Q: The target is a SnoaL-like domain-containing protein from Hyphomicrobiales, and the design is a 74-residue minibinder.

Target sequence: MDLPDIVNMYFDADSCNDTDALSETFAPDAVVEDEGARHQGVVAILRWWVAAKKAASYVAEPLESTVDGDKALVRAKVSGRFPGSPVTLTYSFTIKDGRIARLEIQ

Starting binder: SEALFKEVNEILDLGDEAMATQEPKKANKFITKAEKFIAKAEKAIANGEVGDVQSMQQLIRLFEIYIRVVRAQQ

Predicted starting complex, target first:
């Protein structure tokens, strides 16, 4: 599975629960959209990510991807402490200047 | 715990207010509270008083990053 380097860095940081590495994958003004909520800027994104890890202790495993220009769609198996685990979610990354400018999880 | 979540959210809200207003007094209030939380959390980890050490370490790192962001505005 060929992923852009920054997307690999995101999933590596996420799997290692590495807050510094995760923060470094995002552009300063990046946006994450998850569960109908929008998190803008690195601090808000980290607040969202830490809360999700605390709530669900989830592990996200990339299964397949489609890359088209500055966009990467990754289907990931997400397992954790939540009803209906495991679930397959689509991570839609928009990459700008080697950083994640936007991440939407559906 | 409910008390931990309330404390964390109150400190993060102080950070948000410091960033929105650009007032040095609010920045100092946030930094002081965040540093105090970090010290308390590190002590609790060292004393074996934290059930979910990974989550607490992630909160510490979040506050350390936010302190840096707020200071850069000064």
């Amino acid at each position: 599975m060929d992923l852009p380097d920054i997307v690999n860095m995101y999933f590596d940081a996420d799997s290692c629960n590495d807050t510094d590495a995760l923060s470094e994958t995002f552009a300063p003004d990046a946006v994450v959209e998850d569960e109908g909520a929008r998190h803008q800027g690195v601090v808000a994104i980290l607040r969202w990510w830490v809360a999700a890890k605390k709530a669900a202790s989830y592990v996200a495993e990339p299964l397949e991807s489609t890359v088209d220009g500055d966009k990467a769609l990754v289907r990931a198996k997400v397992s954790g402490r939540f009803p209906g685990s495991p679930v397959t979610l689509t991570y839609s990354f928009t990459i700008k200047d080697g950083r994640i400018a936007r991440l939407e999880i559906q | 715990s409910e008390a931990l979540f309330k404390e964390v959210n109150e400190i993060l809200d102080l950070g948000d207010e410091a960033m929105a207003t650009q007032e040095p007094k609010k920045a100092n209030k946030f930094i002081t509270k965040a540093e105090k939380f970090i010290a308390k959390a590190e002590k609790a980890i060292a004393n074996g008083e934290v059930g979910d050490v990974q989550s607490m370490q992630q909160l510490i790192r979040l506050f350390e990053i936010y302190i840096r962001v707020v200071r850069a505005q000064q």

Where do they meet?

A: The site is mostly helical. The binder's first helix meets target Arg47 and Lys54. Its third helix covers target Val43, Leu46, Trp49 and Val50, along with the polar Asn17, Thr19 and Asp20. All structures and binding effects here are a prediction model's best guesses, not measurements.

Q: Binder Gln58 rests on target Trp49 and Val50, Arg61 on Thr19 and Asp20, and Leu62 on Leu46. Can I order Gln58Leu + Arg61Gln + Leu62Ile without worrying about losing binding?

A: No, binding is predicted to drop sharply. No reliable pose emerges. Losing the salt bridge to target Asp20 may contribute, but the replacements cannot be judged separately.

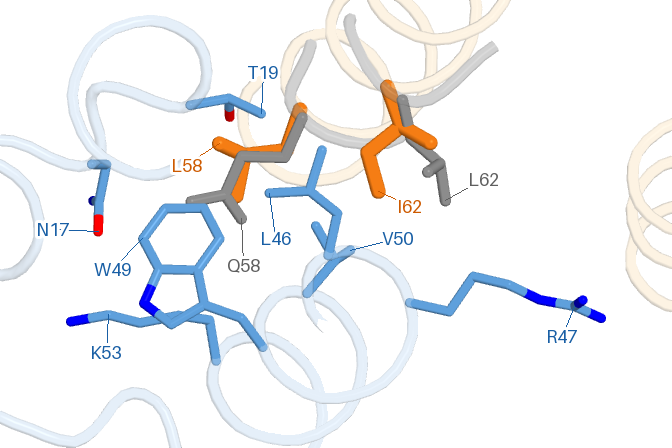
Gln58Leu and Leu62Ile near target Leu46, Trp49 and Val50, with old side chains gray, new ones orange and target residues blue. Only one of the repeated predictions is pictured each time, with dashes for its possible hydrogen bonds; only those that persist from model to model count as bonds in the text.

Q: Binder Asn9 hydrogen-bonds to target Arg47, while Leu59 and Leu62 touch target Val50 and Leu46. How do you rate Asn9Asp + Leu59Trp + Leu62His?

A: Neutral, by the prediction, but the binder sits differently. Trp59 meets target Ser79, Gly80 and Pro86, His62 hydrogen-bonds to target Ser79 and the Ser57 backbone, and Asp9 grazes target Arg81. This says little about the original site, and the starting binder remains the parent sequence.

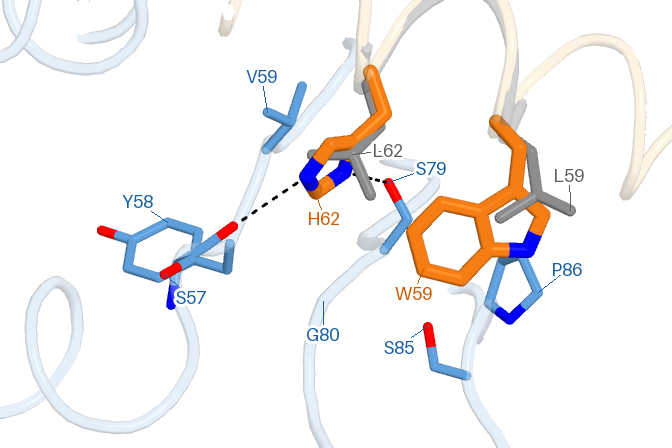
Leu62His and Leu59Trp near target Ser57, Ser79 and Pro86, with the old binder laid onto the new pose.

Q: Binder Phe5 lies against target Lys54, Gln54 hydrogen-bonds to Asn17, and Leu62 covers Leu46. Does Phe5Tyr + Gln54Met + Leu62Gln impair binding?

A: Yes, predicted binding is badly impaired. The placement becomes uncertain, perhaps because a hydrogen bond disappears while a polar group faces a hydrophobic surface.

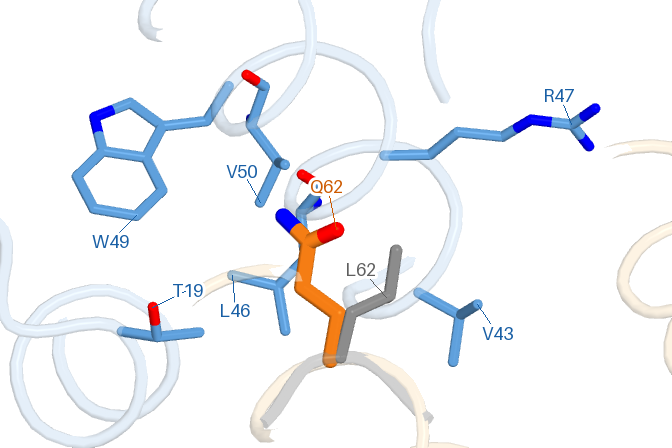
Leu62Gln, overlaid on the parent pose, near target Leu46 and Val50.

Q: Binder Leu12, Ile65 and Tyr66 touch target Arg47, Leu46 and Val43, respectively. Is Leu12Asp + Ile65Leu + Tyr66Leu worth synthesizing for tighter binding?

A: No, it is expected to bind far worse. No dependable complex forms in the model, possibly because three packing side chains change shape at once and one gains a charge.

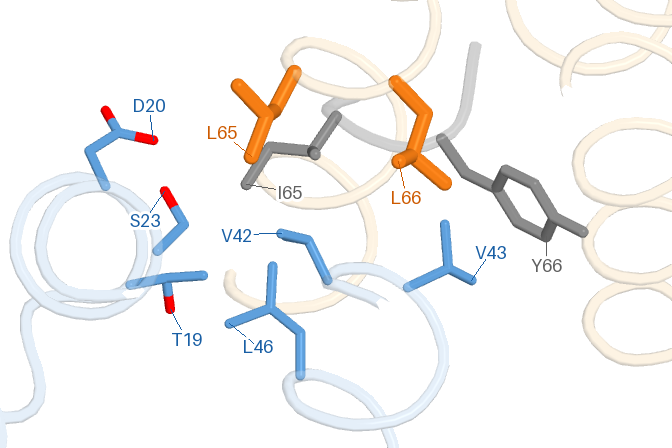
Ile65Leu and Tyr66Leu beside target Val43 and Leu46.

Q: Binder Ser55 grazes target Lys54, Arg61 pairs with Asp20, and Leu62 meets Leu46. Can I safely order Ser55Asp + Arg61Thr + Leu62Trp?

A: No, modelled binding falls steeply. The pose is unresolved, but threonine cannot keep the salt bridge, and tryptophan may be too bulky.

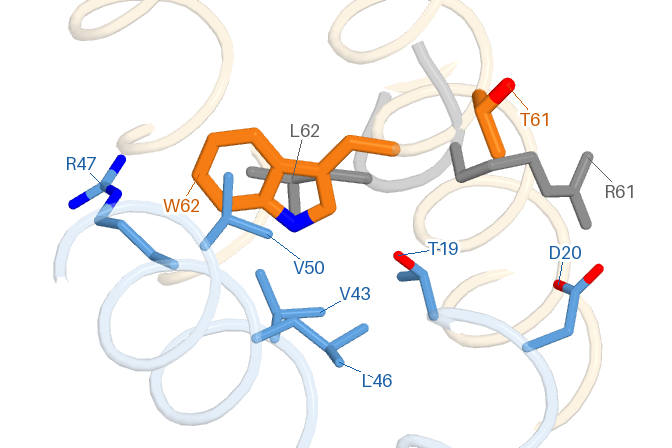
Leu62Trp and Arg61Thr near target Asp20 and Leu46.

Q: Binder Asp16 forms a salt bridge with target Arg47, Ser55 skims Lys54, and Ile65 contacts Leu46. How does Asp16Tyr + Ser55Arg + Ile65Ser rate?

A: Very harmful in the prediction, with no trustworthy pose. Giving up both a charge pair and a hydrophobic contact is a plausible cause.

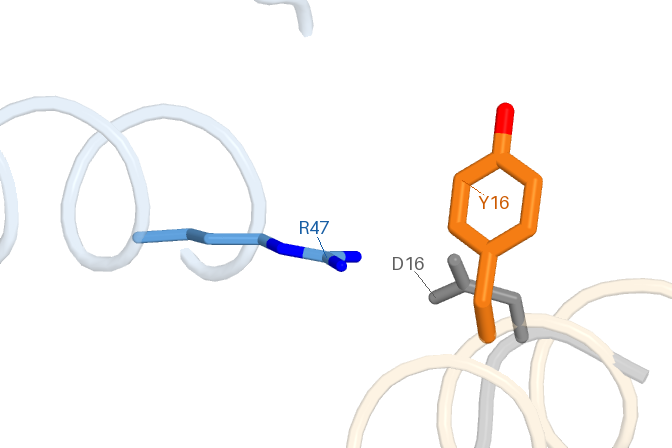
Asp16Tyr beside target Arg47, overlaid on the parent pose.

Q: Does Leu62Lys alone, changing the leucine against target Leu46, impair binding?

A: Yes, severely, according to the prediction. The binder finds no clear placement, which suggests that this nonpolar patch cannot accommodate a buried charge.

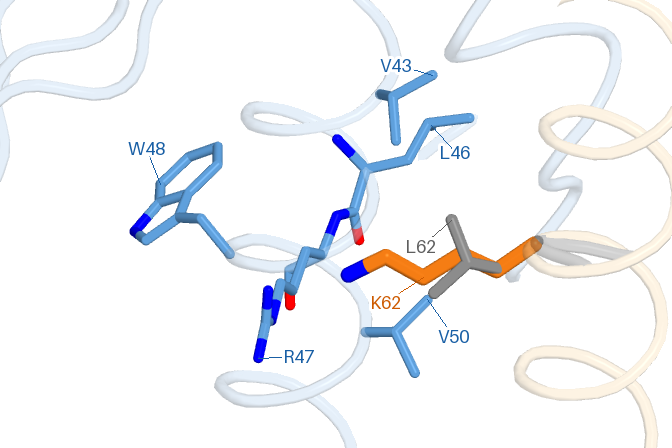
Leu62Lys near target Val43, Leu46 and Arg47, overlaid on the parent pose.

Q: Binder Gln58 lies over target Trp49 and Val50. Is Gln58Ser worth making?

A: No, it is predicted to bind worse. The geometry is uncertain, but serine may be too short to reach those residues.

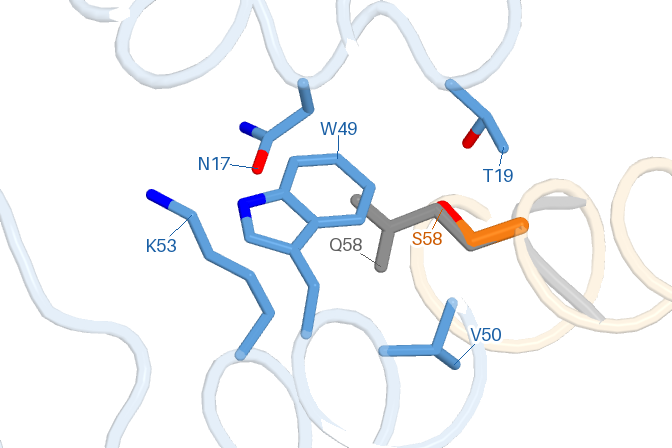
Gln58Ser beside target Trp49 and Val50.

Q: Binder Ser55 brushes target Lys54, Arg61 pairs with Asp20, and Ile65 covers Leu46. Can I order Ser55Gln + Arg61Tyr + Ile65His without risking binding?

A: No, binding is expected to drop. Without a firm pose, the missing salt bridge and the more polar residue at 65 are only suspects.

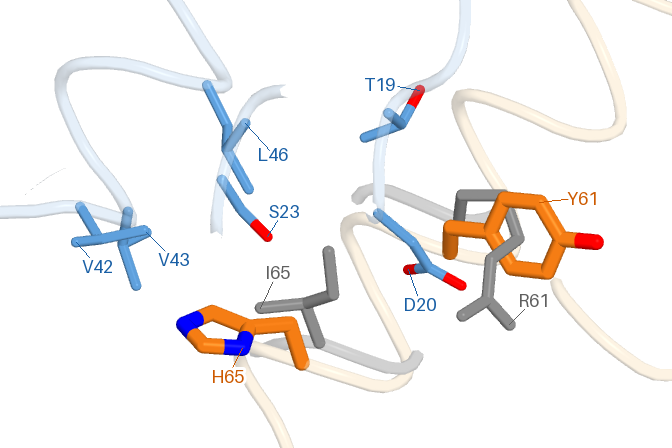
Arg61Tyr and Ile65His near target Thr19, Asp20 and Leu46.

Q: Binder Asn9, Arg61 and Leu62 engage target Arg47, Asp20 and Leu46, respectively. How would you rate Asn9Met + Arg61Lys + Leu62Phe?

A: It is predicted to be harmful, and the complex is poorly defined. Lysine keeps the charge, but its different geometry, the lost asparagine hydrogen bond or the phenyl ring's bulk could each matter.

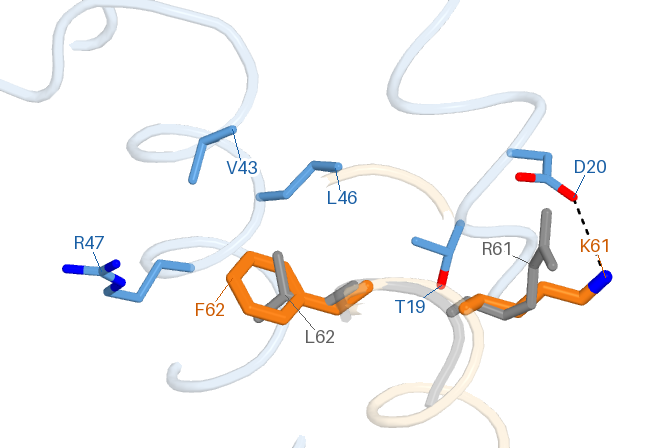
Leu62Phe and Arg61Lys near target Asp20 and Leu46.

Q: Binder Phe5 leans on target Lys54. Does Phe5Ser impair binding?

A: No, predicted binding is left intact. Ser5 makes no lasting target contact, so the ring seems to contribute little.

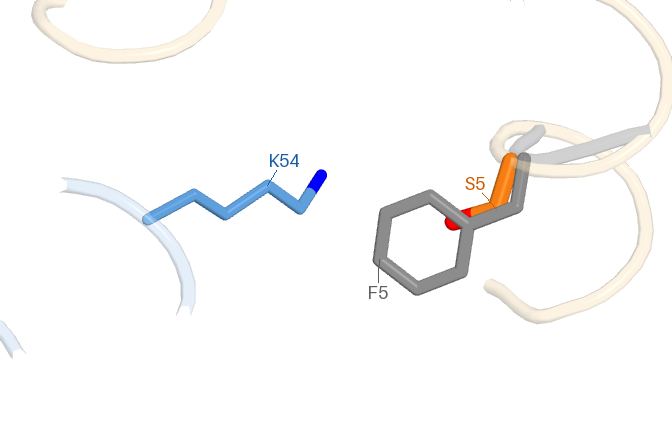
Phe5Ser with target Lys54.

Q: Is Gln58Glu, changing the glutamine over target Trp49 and Val50, worth synthesizing?

A: No, its computed binding is much worse, with no settled pose. Glutamate has nearly the same shape, so the likely problem is charge against a hydrophobic surface.

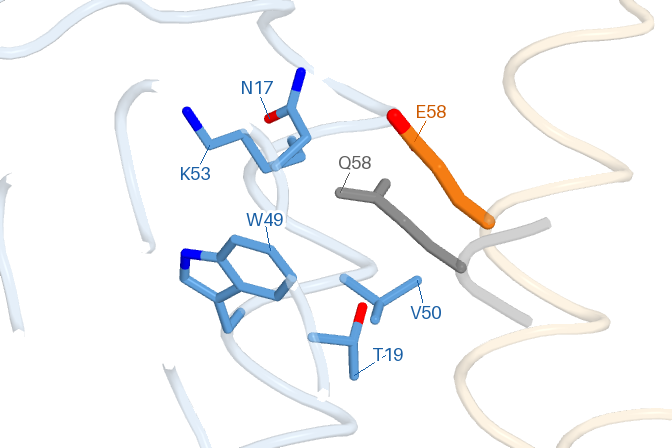
Gln58Glu near target Trp49, Val50 and Lys53.

Q: Binder Asp16 pairs with target Arg47. Can I order Asp16Tyr by itself without losing binding?

A: No, a large drop is expected. No convincing pose remains, suggesting that this salt bridge helps anchor the first helix.

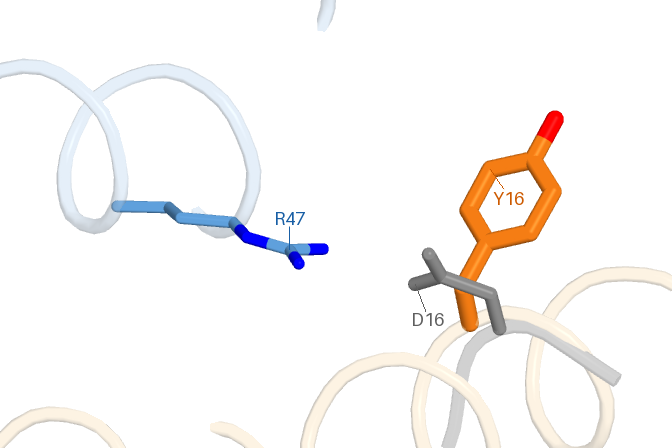
Asp16Tyr alone, laid onto the parent pose beside target Arg47.

Q: How do you rate Phe5Ala, which removes the ring lying against target Lys54?

A: It is expected to be neutral. Like serine, alanine keeps no regular contact with the target, again implying a dispensable ring. The parent sequence is still the starting binder.

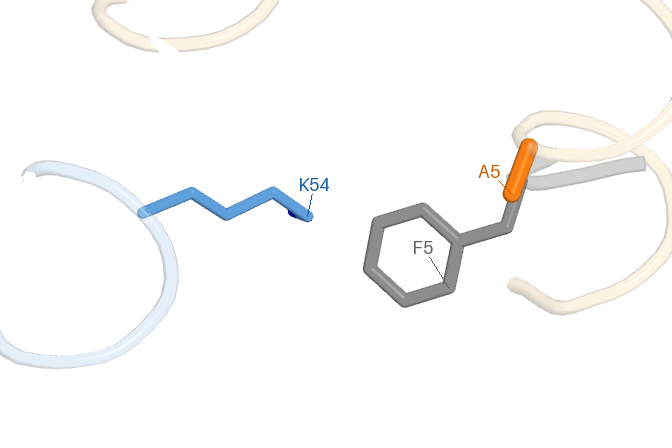
Phe5Ala with target Lys54.

Q: Binder Phe63, in the third helix, has no consistent target contact. Does Phe63Leu impair binding?

A: No, it greatly improves predicted binding and enters the parent sequence. Leu63 also stays off the target, but binder Leu62 now reaches target Val43, and the Asn9 backbone hydrogen-bonds to target Arg47. The helices may settle differently, though no direct contact explains the gain.

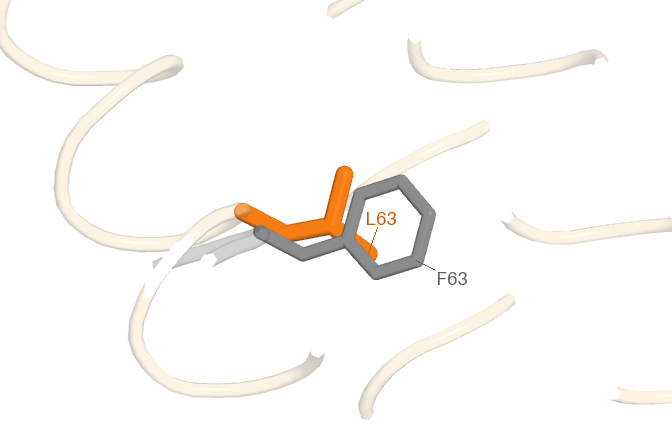
Phe63Leu, with no target residue close enough to draw.

Q: Binder Leu59 sits on target Val50. Is Leu59Tyr worth synthesizing for tighter binding?

A: Yes, the predicted gain is large, and this variant becomes the parent sequence. Tyr59 still meets target Val50, while binder Leu62 loses target Val43. The broad ring may cover the valine better.

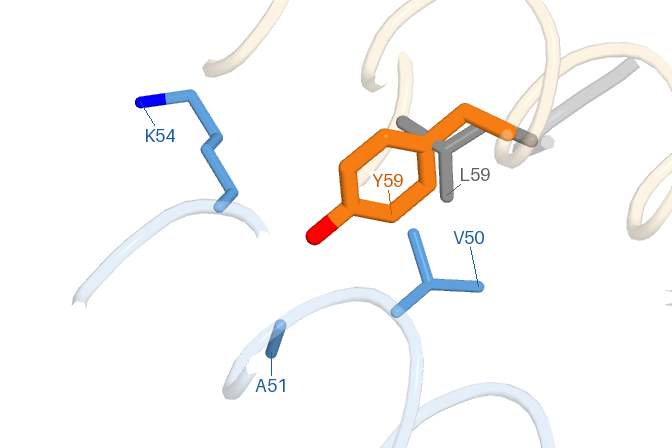
Leu59Tyr near target Val50, Ala51 and Lys54.

Q: With that tyrosine on target Val50, can I order Tyr59Val without worry?

A: No, predicted binding drops sharply, so tyrosine stays. Val59 hardly reaches target Val50. Binder Asn9 also loses its backbone bond to target Arg47, and Arg61 its packing against target Asp20. Valine, leucine and tyrosine together suggest that reach matters here.

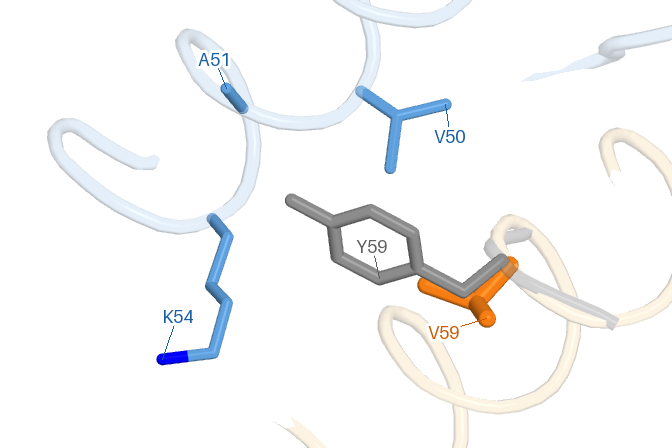
Tyr59Val near target Val50, Ala51 and Lys54.

Q: Binder Asn9 hydrogen-bonds to target Arg47 through both side chain and backbone. How does Asn9Trp rate?

A: Harmful, as modelled, so asparagine is kept. Trp9 retains the backbone bond and touches target Lys54, which apparently does not repay the lost side-chain bond.

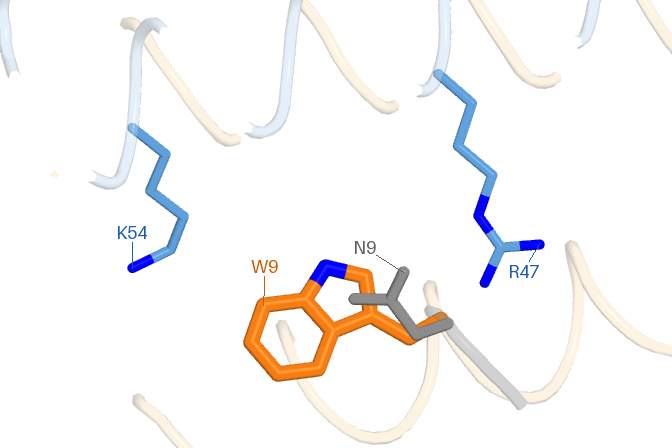
Asn9Trp with target Arg47 and Lys54.

Q: Binder Gln58 covers target Trp49 and Val50 and hydrogen-bonds to the Asn17 backbone, while binder Met19 and Arg68 lack stable target contacts. Does Met19Ile + Gln58Leu + Arg68Ser impair binding?

A: No, it improves predicted binding, and all three are carried forward. Ile19 reaches target Val43, Leu58 fits against target Asn17, Trp49, Val50 and Lys53, and Ser68 stays clear. Binder Tyr59 and Leu62 add contacts with target Lys54 and Val50, respectively. Wider hydrophobic coverage may be the reason, though no single replacement can be credited. Gln58Leu also appears in the much poorer variant with Arg61Gln + Leu62Ile, so its company seems to matter.

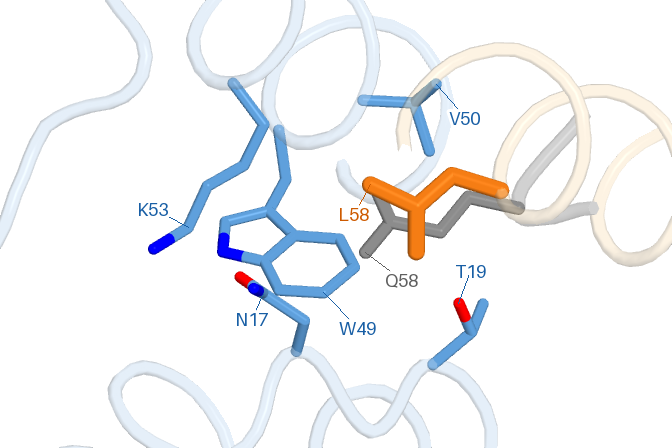
Gln58Leu among target Asn17, Trp49, Val50 and Lys53.

Q: Which variant ranks best overall?

A: The one carrying Met19Ile + Gln58Leu + Leu59Tyr + Phe63Leu + Arg68Ser. It is predicted to bind far better than the start, with a confidently modelled interface.

Its sequence: SEALFKEVNEILDLGDEAIATQEPKKANKFITKAEKFIAKAEKAIANGEVGDVQSMQLYIRLLEIYISVVRAQQ

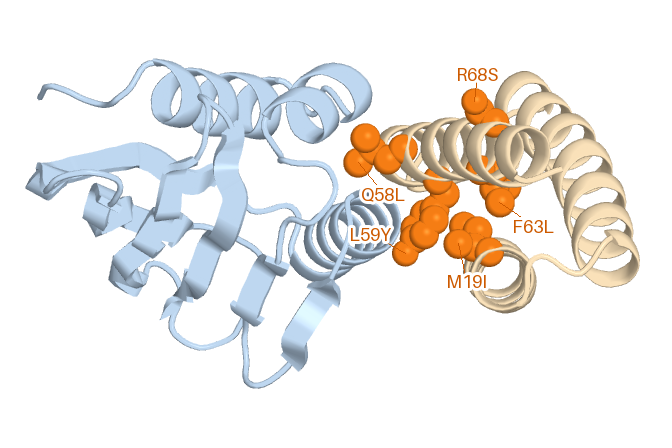
The whole final complex, with the target pale blue, the binder pale orange and side chains that differ from the start as orange spheres.

Q: What does this target want from a binder?

A: The predictions favor hydrophobic packing flanked by polar anchors. On the binder's third helix, that means leucine at 58 over target Trp49 and Val50, a large ring at 59 over Val50, and aliphatic residues at 62 and 65 against target Leu46. Binder Ile19, Tyr66 and Val69 cover target Val43.

On the first helix, the acidic Asp13 and Asp16 and the hydrogen-bonding Asn9 surround target Arg47, with Leu12 alongside. Binder Arg61 pairs with target Asp20, and Gln54 hydrogen-bonds to target Asn17, though neither is varied alone. Binder position 5 tolerates small residues, and leucine is preferred to phenylalanine at 63, off the interface.

The predictions argue against lysine at binder position 62, glutamate at 58, short side chains at 58 or 59, and bulky aromatics in place of Asn9 or Asp16.